Designing a minibinder against an actinomycete thioesterase

The target is a thioesterase from Actinomycetes, or possibly one domain of it. The site is a largely helical surface bordered by loops and strands.

Target sequence: MALFKSKPVASKNELALRSTLVGKAWLRLGGTLLGRIAFSAAFALKAPYFATITPYVRKVEPGRAEISAPSWFFTHNHIGTFHAIASCNAAEAAMGLVMEASTPSTHRWLPKGMTVNYLKIVKGGVRATASLPENFDFSAITEGTDVPVAISIIDAEGNEVVNGTITTWVSPKPPRG

Starting binder, 63 residues: EDEEEEKLIEKLMRYFALLAQSGDREGVQKFIEILIDFEENNPDETPEEAQEKVERKFERVFS

Here is the predicted structure of the unmutated complex.
């Protein structure tokens, strides 16, 4: 009797992430604690303003990304709670991640607008989630189109403290001349 | 287990944040290199063993 080993089949998430540079980096680094810290630092190095909220990337999936930002001196407002603009920064960071991990090389994106609702006083740090619409198909975009990214932020107690939408402008890249 | 991981995340990300906010681009690059090199060269270590070694290396390089 012979044991047969088949090659592992890549998951749907894994195949989708392999299609972007950010997704490939997450597949390399996102599976371990130190890898996620390195990924988070690399992300902030590429976009240094995000470093102001000390972002730690917890998850990158096709169409969804999650980061956390701690409550400490540099994220506090004058009352000593998590600053409202730091929450918006966290939302923007999560949106940037999901868009870079999900947008194919045939398309480009820019942020266009942000609407936020502050629901409750933030207790501790935050976790921000950014989500594209379910089963979003970029190949259907043939001209500049508004694409909403849903934002949800929970505090350390698990309460939703901010929700909203970042509208992105997605368009096909021009043909190479 | 989860609490110890969260403590390590907090320590290292605060260290990163202080480097980045001071404008120390080279320090941030070394921070990233140390973590990646450690992952590639110490695959069998427990999170606790890795934490101590990583903290000592950062203290030496960035002090």
């Amino acid at each position: 009797m012979a044991l047969f080993k088949s090659k592992p089949v890549a998951s749907k998430n894994e195949l989708a992430l392999r299609s972007t540079l950010v997704g490939k980096a997450w597949l390399r680094l996102g599976g371990t604690l130190l890898g996620r810290i390195a990924f988070s630092a690399a992300f902030a190095l590429k976009a240094p303003y995000f470093a102001t909220i000390t972002p730690y990337v917890r998850k990158v999936e096709p169409g969804r990304a999650e980061i956390s930002a701690p409550s400490w001196f540099f994220t506090h407002n004058h009352i000593g709670t998590f600053h409202a603009i730091a929450s918006c920064n966290a939302a923007e960071a999560a949106m940037g991640l999901v868009m870079e991990a999900s947008t194919p090389s045939t398309h480009r994106w820019l942020p266009k607008g942000m609407t936020v609702n502050y629901l409750k006083i933030v207790k501790g740090g935050v976790r921000a989630t950014a989500s594209l619409p379910e089963n979003f198909d970029f190949s259907a975009i043939t001209e500049g189109t508004d694409v909403p990214v849903a934002i949800s932020i929970i505090d350390a107690e698990g309460n939703e403290v901010v929700n909203g939408t970042i509208t992105t402008w997605v368009s096909p890249k021009p043909p190479r001349g | 287990e989860d609490e110890e991981e969260e403590k390590l995340i907090e320590k290292l990300m605060r260290y990163f944040a202080l480097l980045a906010q001071s404008g120390d681009r080279e320090g941030v690059q070394k921070f990233i290199e140390i973590l990646i090199d450690f992952e590639e060269n110490n695959p069998d270590e427990t999170p606790e063993e890795a934490q101590e070694k990583v903290e000592r290396k950062f203290e030496r390089v960035f002090s």

Every structure and binding outcome described here is calculated, and none is measured. Each design makes one change to the parent sequence, meaning the best binder so far, and only a change that improves on it is carried forward.

Q: Does Leu35Phe strengthen or weaken the complex with the target?

A: It is predicted to weaken it. In the binder's second helix, Leu35 rests against target Ile37 and Ala38. Phenylalanine keeps both and adds target Leu34, but other contacts shift, and binder Phe16 loses target Ala51. The larger ring may disturb how the helices sit.

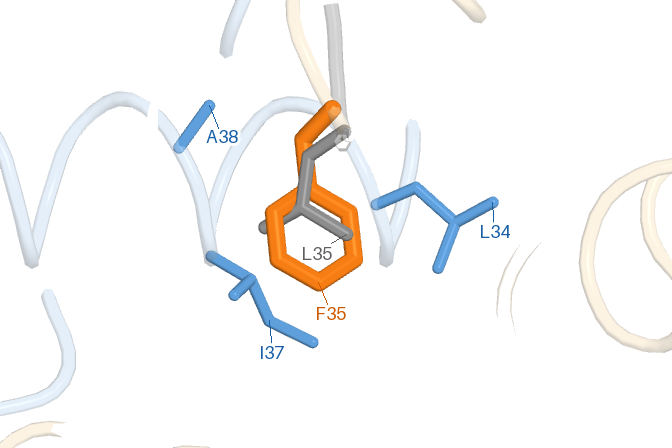
Leu35Phe, with the old side chain in gray, the new one in orange, and target Leu34, Ile37 and Ala38 in blue. Each close-up shows one of several predicted models, with close polar atoms joined by dashes; a bond that most other predictions lack is treated as absent in the text.

Q: What does Glu39Gln do to binding?

A: Nothing notable; predicted binding holds steady. Both side chains hydrogen-bond from the second helix to target Thr32, although glutamine gives up contact with target Leu34. The negative charge appears dispensable.

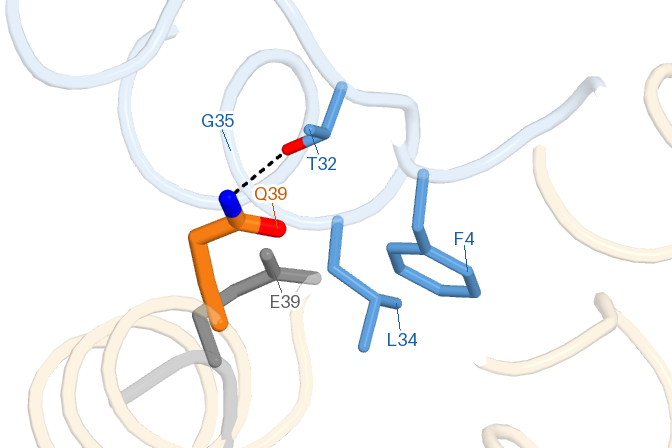
Glu39Gln beside target Phe4, Thr32, Leu34 and Gly35.

Q: May I ask whether Phe31Val is bad news for binding?

A: Yes, the prediction is bad news. Phe31, in the second helix, covers target Ile37 and Ala41. The valine design cannot be placed reliably, so its contacts are unknown, but a side chain this short probably cannot span that hydrophobic patch.

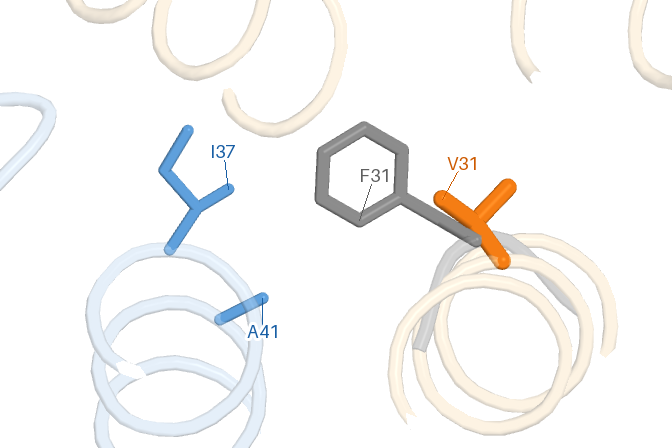
Phe31Val with target Ile37 and Ala41.

Q: Does Arg14His represent an improvement in binding?

A: No; computed binding is neither better nor worse. Either residue lies against target Trp72 from the first helix. Elsewhere, binder Arg25 gains target Leu45 while binder Leu18 loses Trp72, shifts that may offset each other.

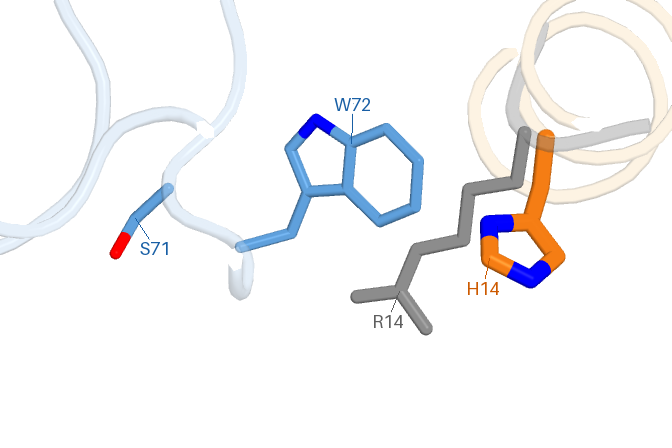
Arg14His near target Ser71 and Trp72.

Q: Ile32Trp: good idea or bad idea for binding?

A: Bad idea; predicted binding drops. Ile32, in the second helix, fits against target Ala41 and Ala42. The tryptophan design has no dependable modelled arrangement. Those small alanines plausibly let the helices approach too closely to admit a double ring.

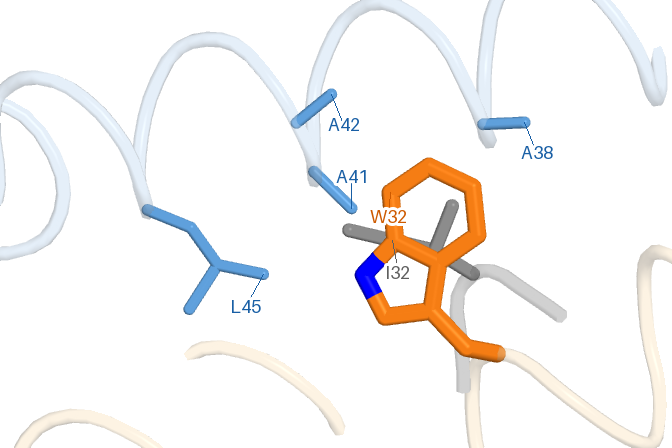
Ile32Trp with target Ala38, Ala41, Ala42 and Leu45.

Q: Relative to the parent sequence, is the Ile36Ala design a tighter or a looser binder?

A: Looser, by prediction. Ile36, in the second helix, only grazes target Arg28, Leu29 and Ala38, and alanine makes no lasting contact. Even this marginal hydrophobic cover may be useful.

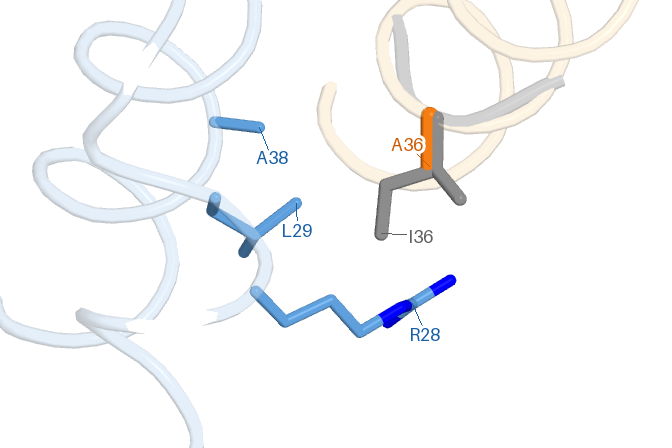
Ile36Ala near target Arg28, Leu29 and Ala38.

Q: Does Glu39Ser strengthen or weaken the complex?

A: It strengthens the modelled complex, and Ser39 joins the parent sequence. Serine keeps the hydrogen bond to target Thr32 and the contact with target Leu34. Binder Ile36 now settles onto target Leu29, although binder Leu8 loses target Leu33 and binder Met13 loses target Ile37 and Tyr56. A shorter hydrogen-bonding side chain may let the second helix sit more snugly.

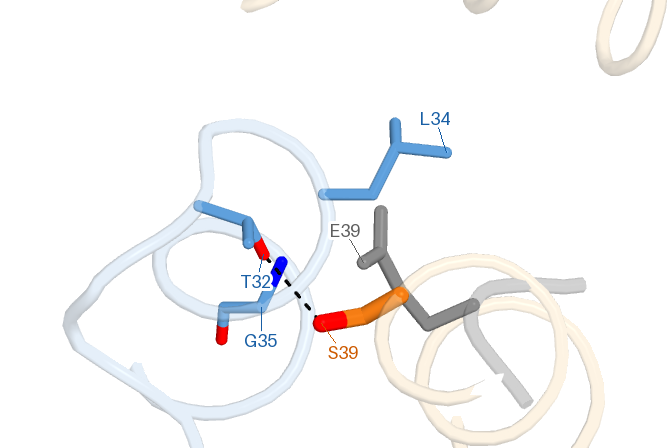
Glu39Ser beside target Thr32, Leu34 and Gly35.

Q: What does Ala50Gly do to binding?

A: It weakens predicted binding. Ala50, in the third helix, touches target Leu34. Glycine loses that contact, and binder Val54 also parts from Leu34. The missing methyl group and glycine's tendency to loosen helices could both contribute.

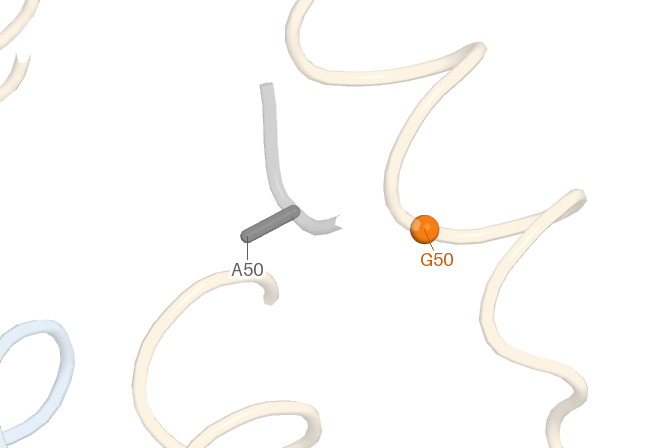
Ala50Gly, with the old binder laid onto the new pose and no target residue near enough to draw.

Q: Would you mind telling me whether Phe38Tyr is bad news for binding?

A: Yes, it is expected to be bad news. Both rings meet target Leu34 from the second helix, and binder Gln21 even gains target Phe74, so the contacts do not explain the decline. One possibility is that the hydroxyl suits these nonpolar surroundings poorly.

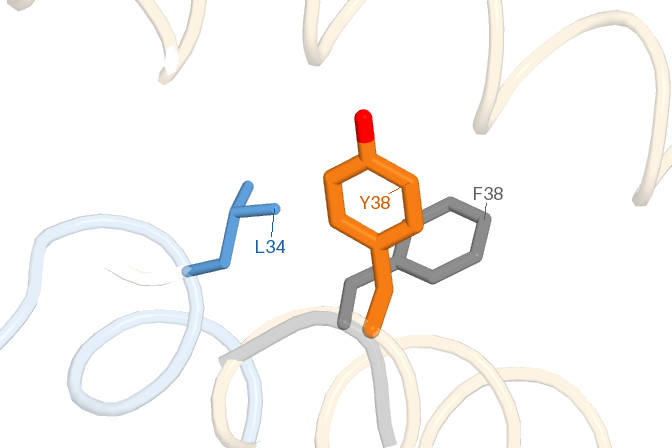
Phe38Tyr next to target Leu34.

Q: Does Ala17Phe represent an improvement in binding?

A: Yes, a predicted improvement, and Phe17 is carried forward with Ser39. In the first helix, alanine reaches only target Thr54. Phenylalanine also reaches target Ala51, Thr52, Trp72 and Phe74, apparently filling a vacant, partly aromatic hollow. In addition, binder Glu10 gains target Pro70, and binder Phe16 gains target Leu45.

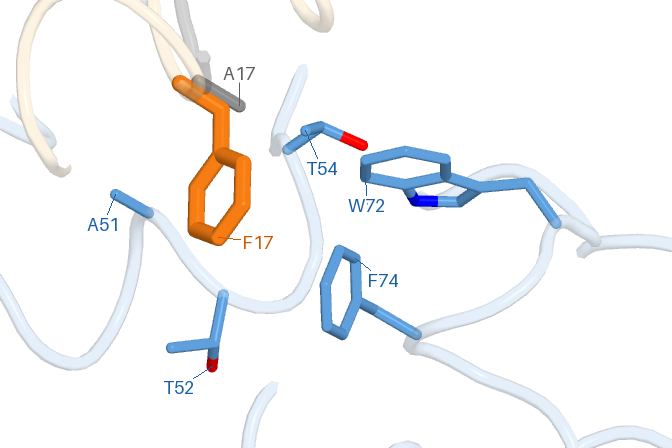
Ala17Phe among target Ala51, Thr52, Thr54, Trp72 and Phe74.

Q: Met13Ile: good idea or bad idea for binding?

A: Bad idea; computed affinity falls. Met13 extends from the first helix to target Ser40 and Thr54, whereas isoleucine retains only Thr54. Methionine's long, flexible chain seems to reach where a shorter, branched one cannot.

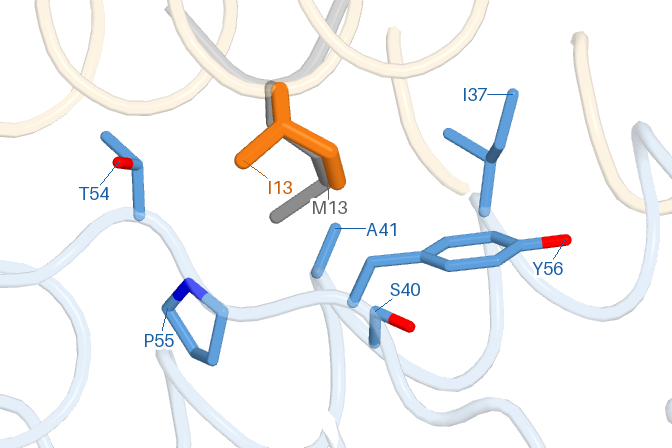
Met13Ile with target Ile37, Ser40, Ala41, Thr54, Pro55 and Tyr56.

Q: Compared with the parent sequence, does the Leu12Ile design bind more tightly or more loosely?

A: Far more loosely, in the prediction. Either residue contacts target Ile37 from the first helix, but with isoleucine, binder Phe31 loses target Ala41 and binder Leu35 loses Ile37. Moving the branch point next to the backbone may upset how the first two helices pack together against the target.

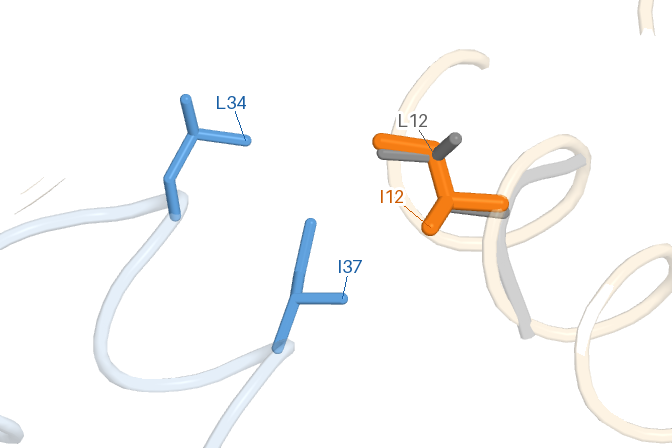
Leu12Ile beside target Leu34 and Ile37.

Q: Does Ser39Asp strengthen or weaken the complex?

A: It weakens the computed complex. Aspartate preserves the hydrogen bond to target Thr32 and the contact with target Leu34, but neighbouring binder Phe38 comes away from Leu34. Since glutamine does no better than glutamate, serine's advantage may lie in being both small and uncharged.

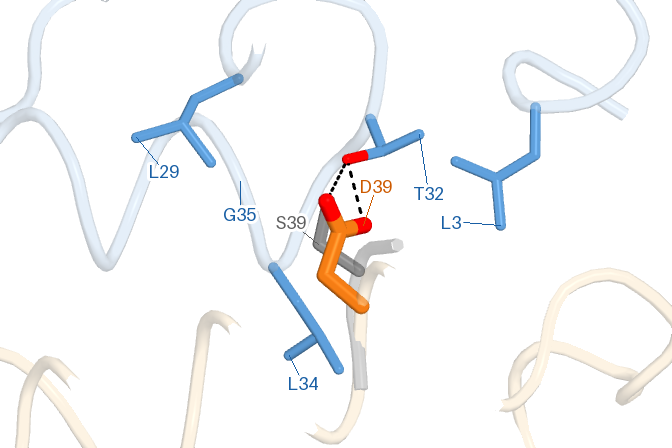
Ser39Asp with target Leu3, Leu29, Thr32, Leu34 and Gly35.

Q: What does Phe16Gly do to binding?

A: It greatly weakens predicted binding. Phe16, in the first helix, nestles among target Ala41, Ala44, Leu45 and Ala51, and glycine holds none of them. Binder Phe38 also loses target Leu34. A new hydrogen bond from binder Ser39 to the backbone of target Gly35 apparently cannot make up for the missing ring and a presumably floppier helix.

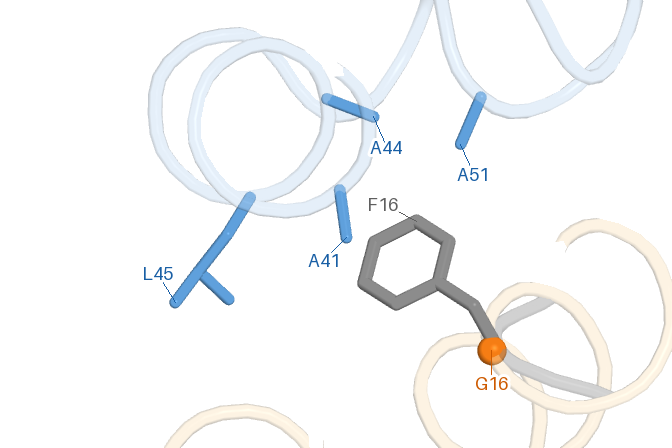
Phe16Gly with target Ala41, Ala44, Leu45 and Ala51.

Q: If I may ask, is Arg14Lys bad news for binding?

A: No, the prediction is neither good nor bad. Lysine leans on target Trp72 as arginine does. Together with the histidine result, this suggests a tolerant position. The parent sequence keeps Arg14.

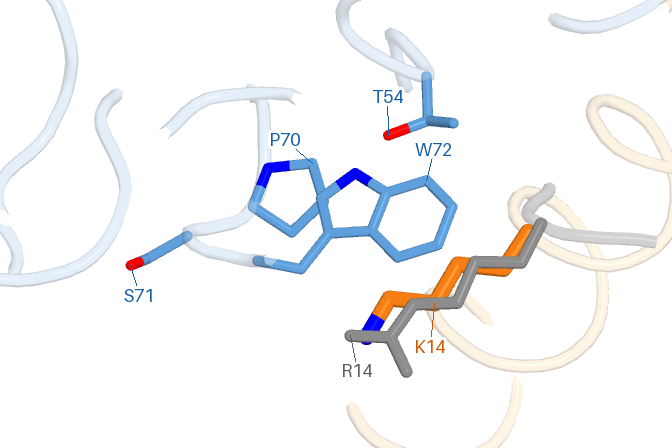
Arg14Lys near target Thr54, Pro70, Ser71 and Trp72.

Q: Does Phe16Tyr represent an improvement in binding?

A: No, a predicted regression. Tyrosine hydrogen-bonds to the backbone of target Ala41 and Leu45, and binder Glu5 gains a salt bridge to target Arg36. However, the ring keeps its packing only with target Ala41 and Ala44, while binder Phe17 loses target Ala51 and binder Glu10 loses target Pro70. Accommodating the hydroxyl seems to cost more in fit than the polar contacts return.

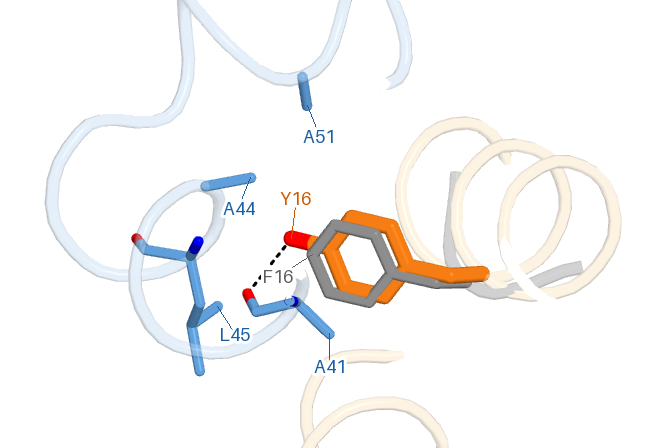
Phe16Tyr among target Ala41, Ala44, Leu45 and Ala51.

Q: Pro47Leu: good idea or bad idea for binding?

A: Good idea; predicted affinity rises, and Leu47 enters the parent sequence. Both residues merely brush target Leu33 from the third helix, and binder Ser39 loses its contact with target Leu34, so the contacts offer no explanation. Replacing proline might help the binder's own helix.

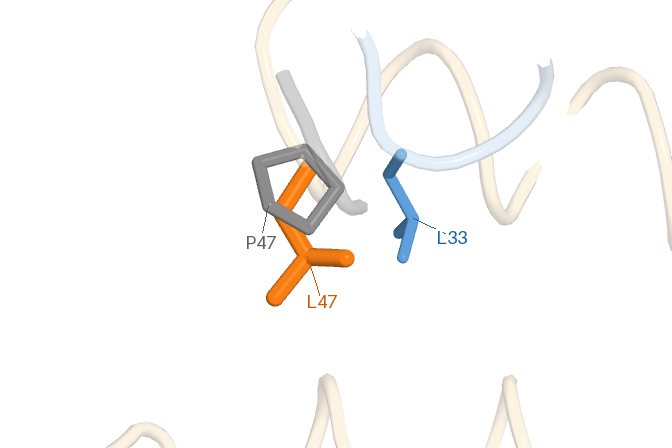
Pro47Leu near target Leu33.

The best design overall combines Ala17Phe, Glu39Ser and Pro47Leu. It is predicted to bind far better than the starting binder, and its interface is modelled with confidence.

Final sequence: EDEEEEKLIEKLMRYFFLLAQSGDREGVQKFIEILIDFSENNPDETLEEAQEKVERKFERVFS

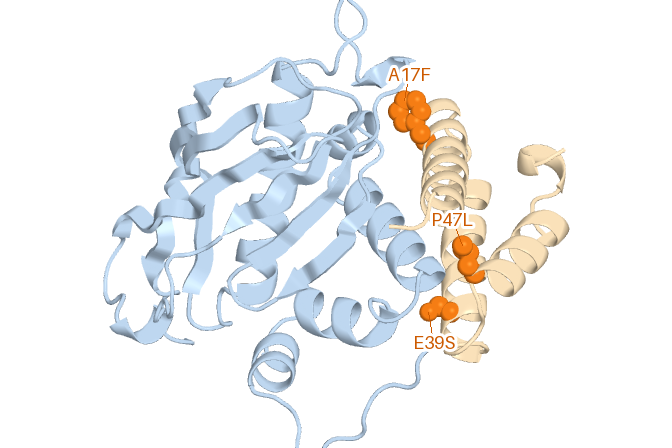
The whole final complex, with the target in pale blue, the binder in pale orange, and side chains that differ from the start as orange spheres.

Against this target, the predictions favor a closely fitted hydrophobic face built mainly from the binder's first two helices. On the first, that means leucine at 12 against target Ile37, a long methionine at 13 reaching target Ser40 and Thr54, phenylalanine at 16 over target Ala41, Ala44 and Leu45, and another phenylalanine at 17 beside target Trp72 and Phe74. On the second, they favor Phe31, Ile32 and Leu35 along the target helix from Ile37 to Ala42, with Ile36 against target Leu29. Binder Phe38, Ala50 and Val54 gather around target Leu34.

At the rim, the predictions favor a small, neutral serine at binder position 39 to hydrogen-bond with target Thr32, and leucine over proline at 47. Position 14 accepts arginine, lysine or histidine. Binder Glu5, Glu6 and Glu40 form modelled salt bridges with target Arg36, Arg58 and Arg28 respectively, though no design tests their worth. The predictions argue against shrinking binder positions 16, 31, 36 or 50, putting large rings at 32 or 35, branching next to the backbone at 12 or 13, adding a hydroxyl to the rings at 16 or 38, and placing an acidic or longer side chain at 39.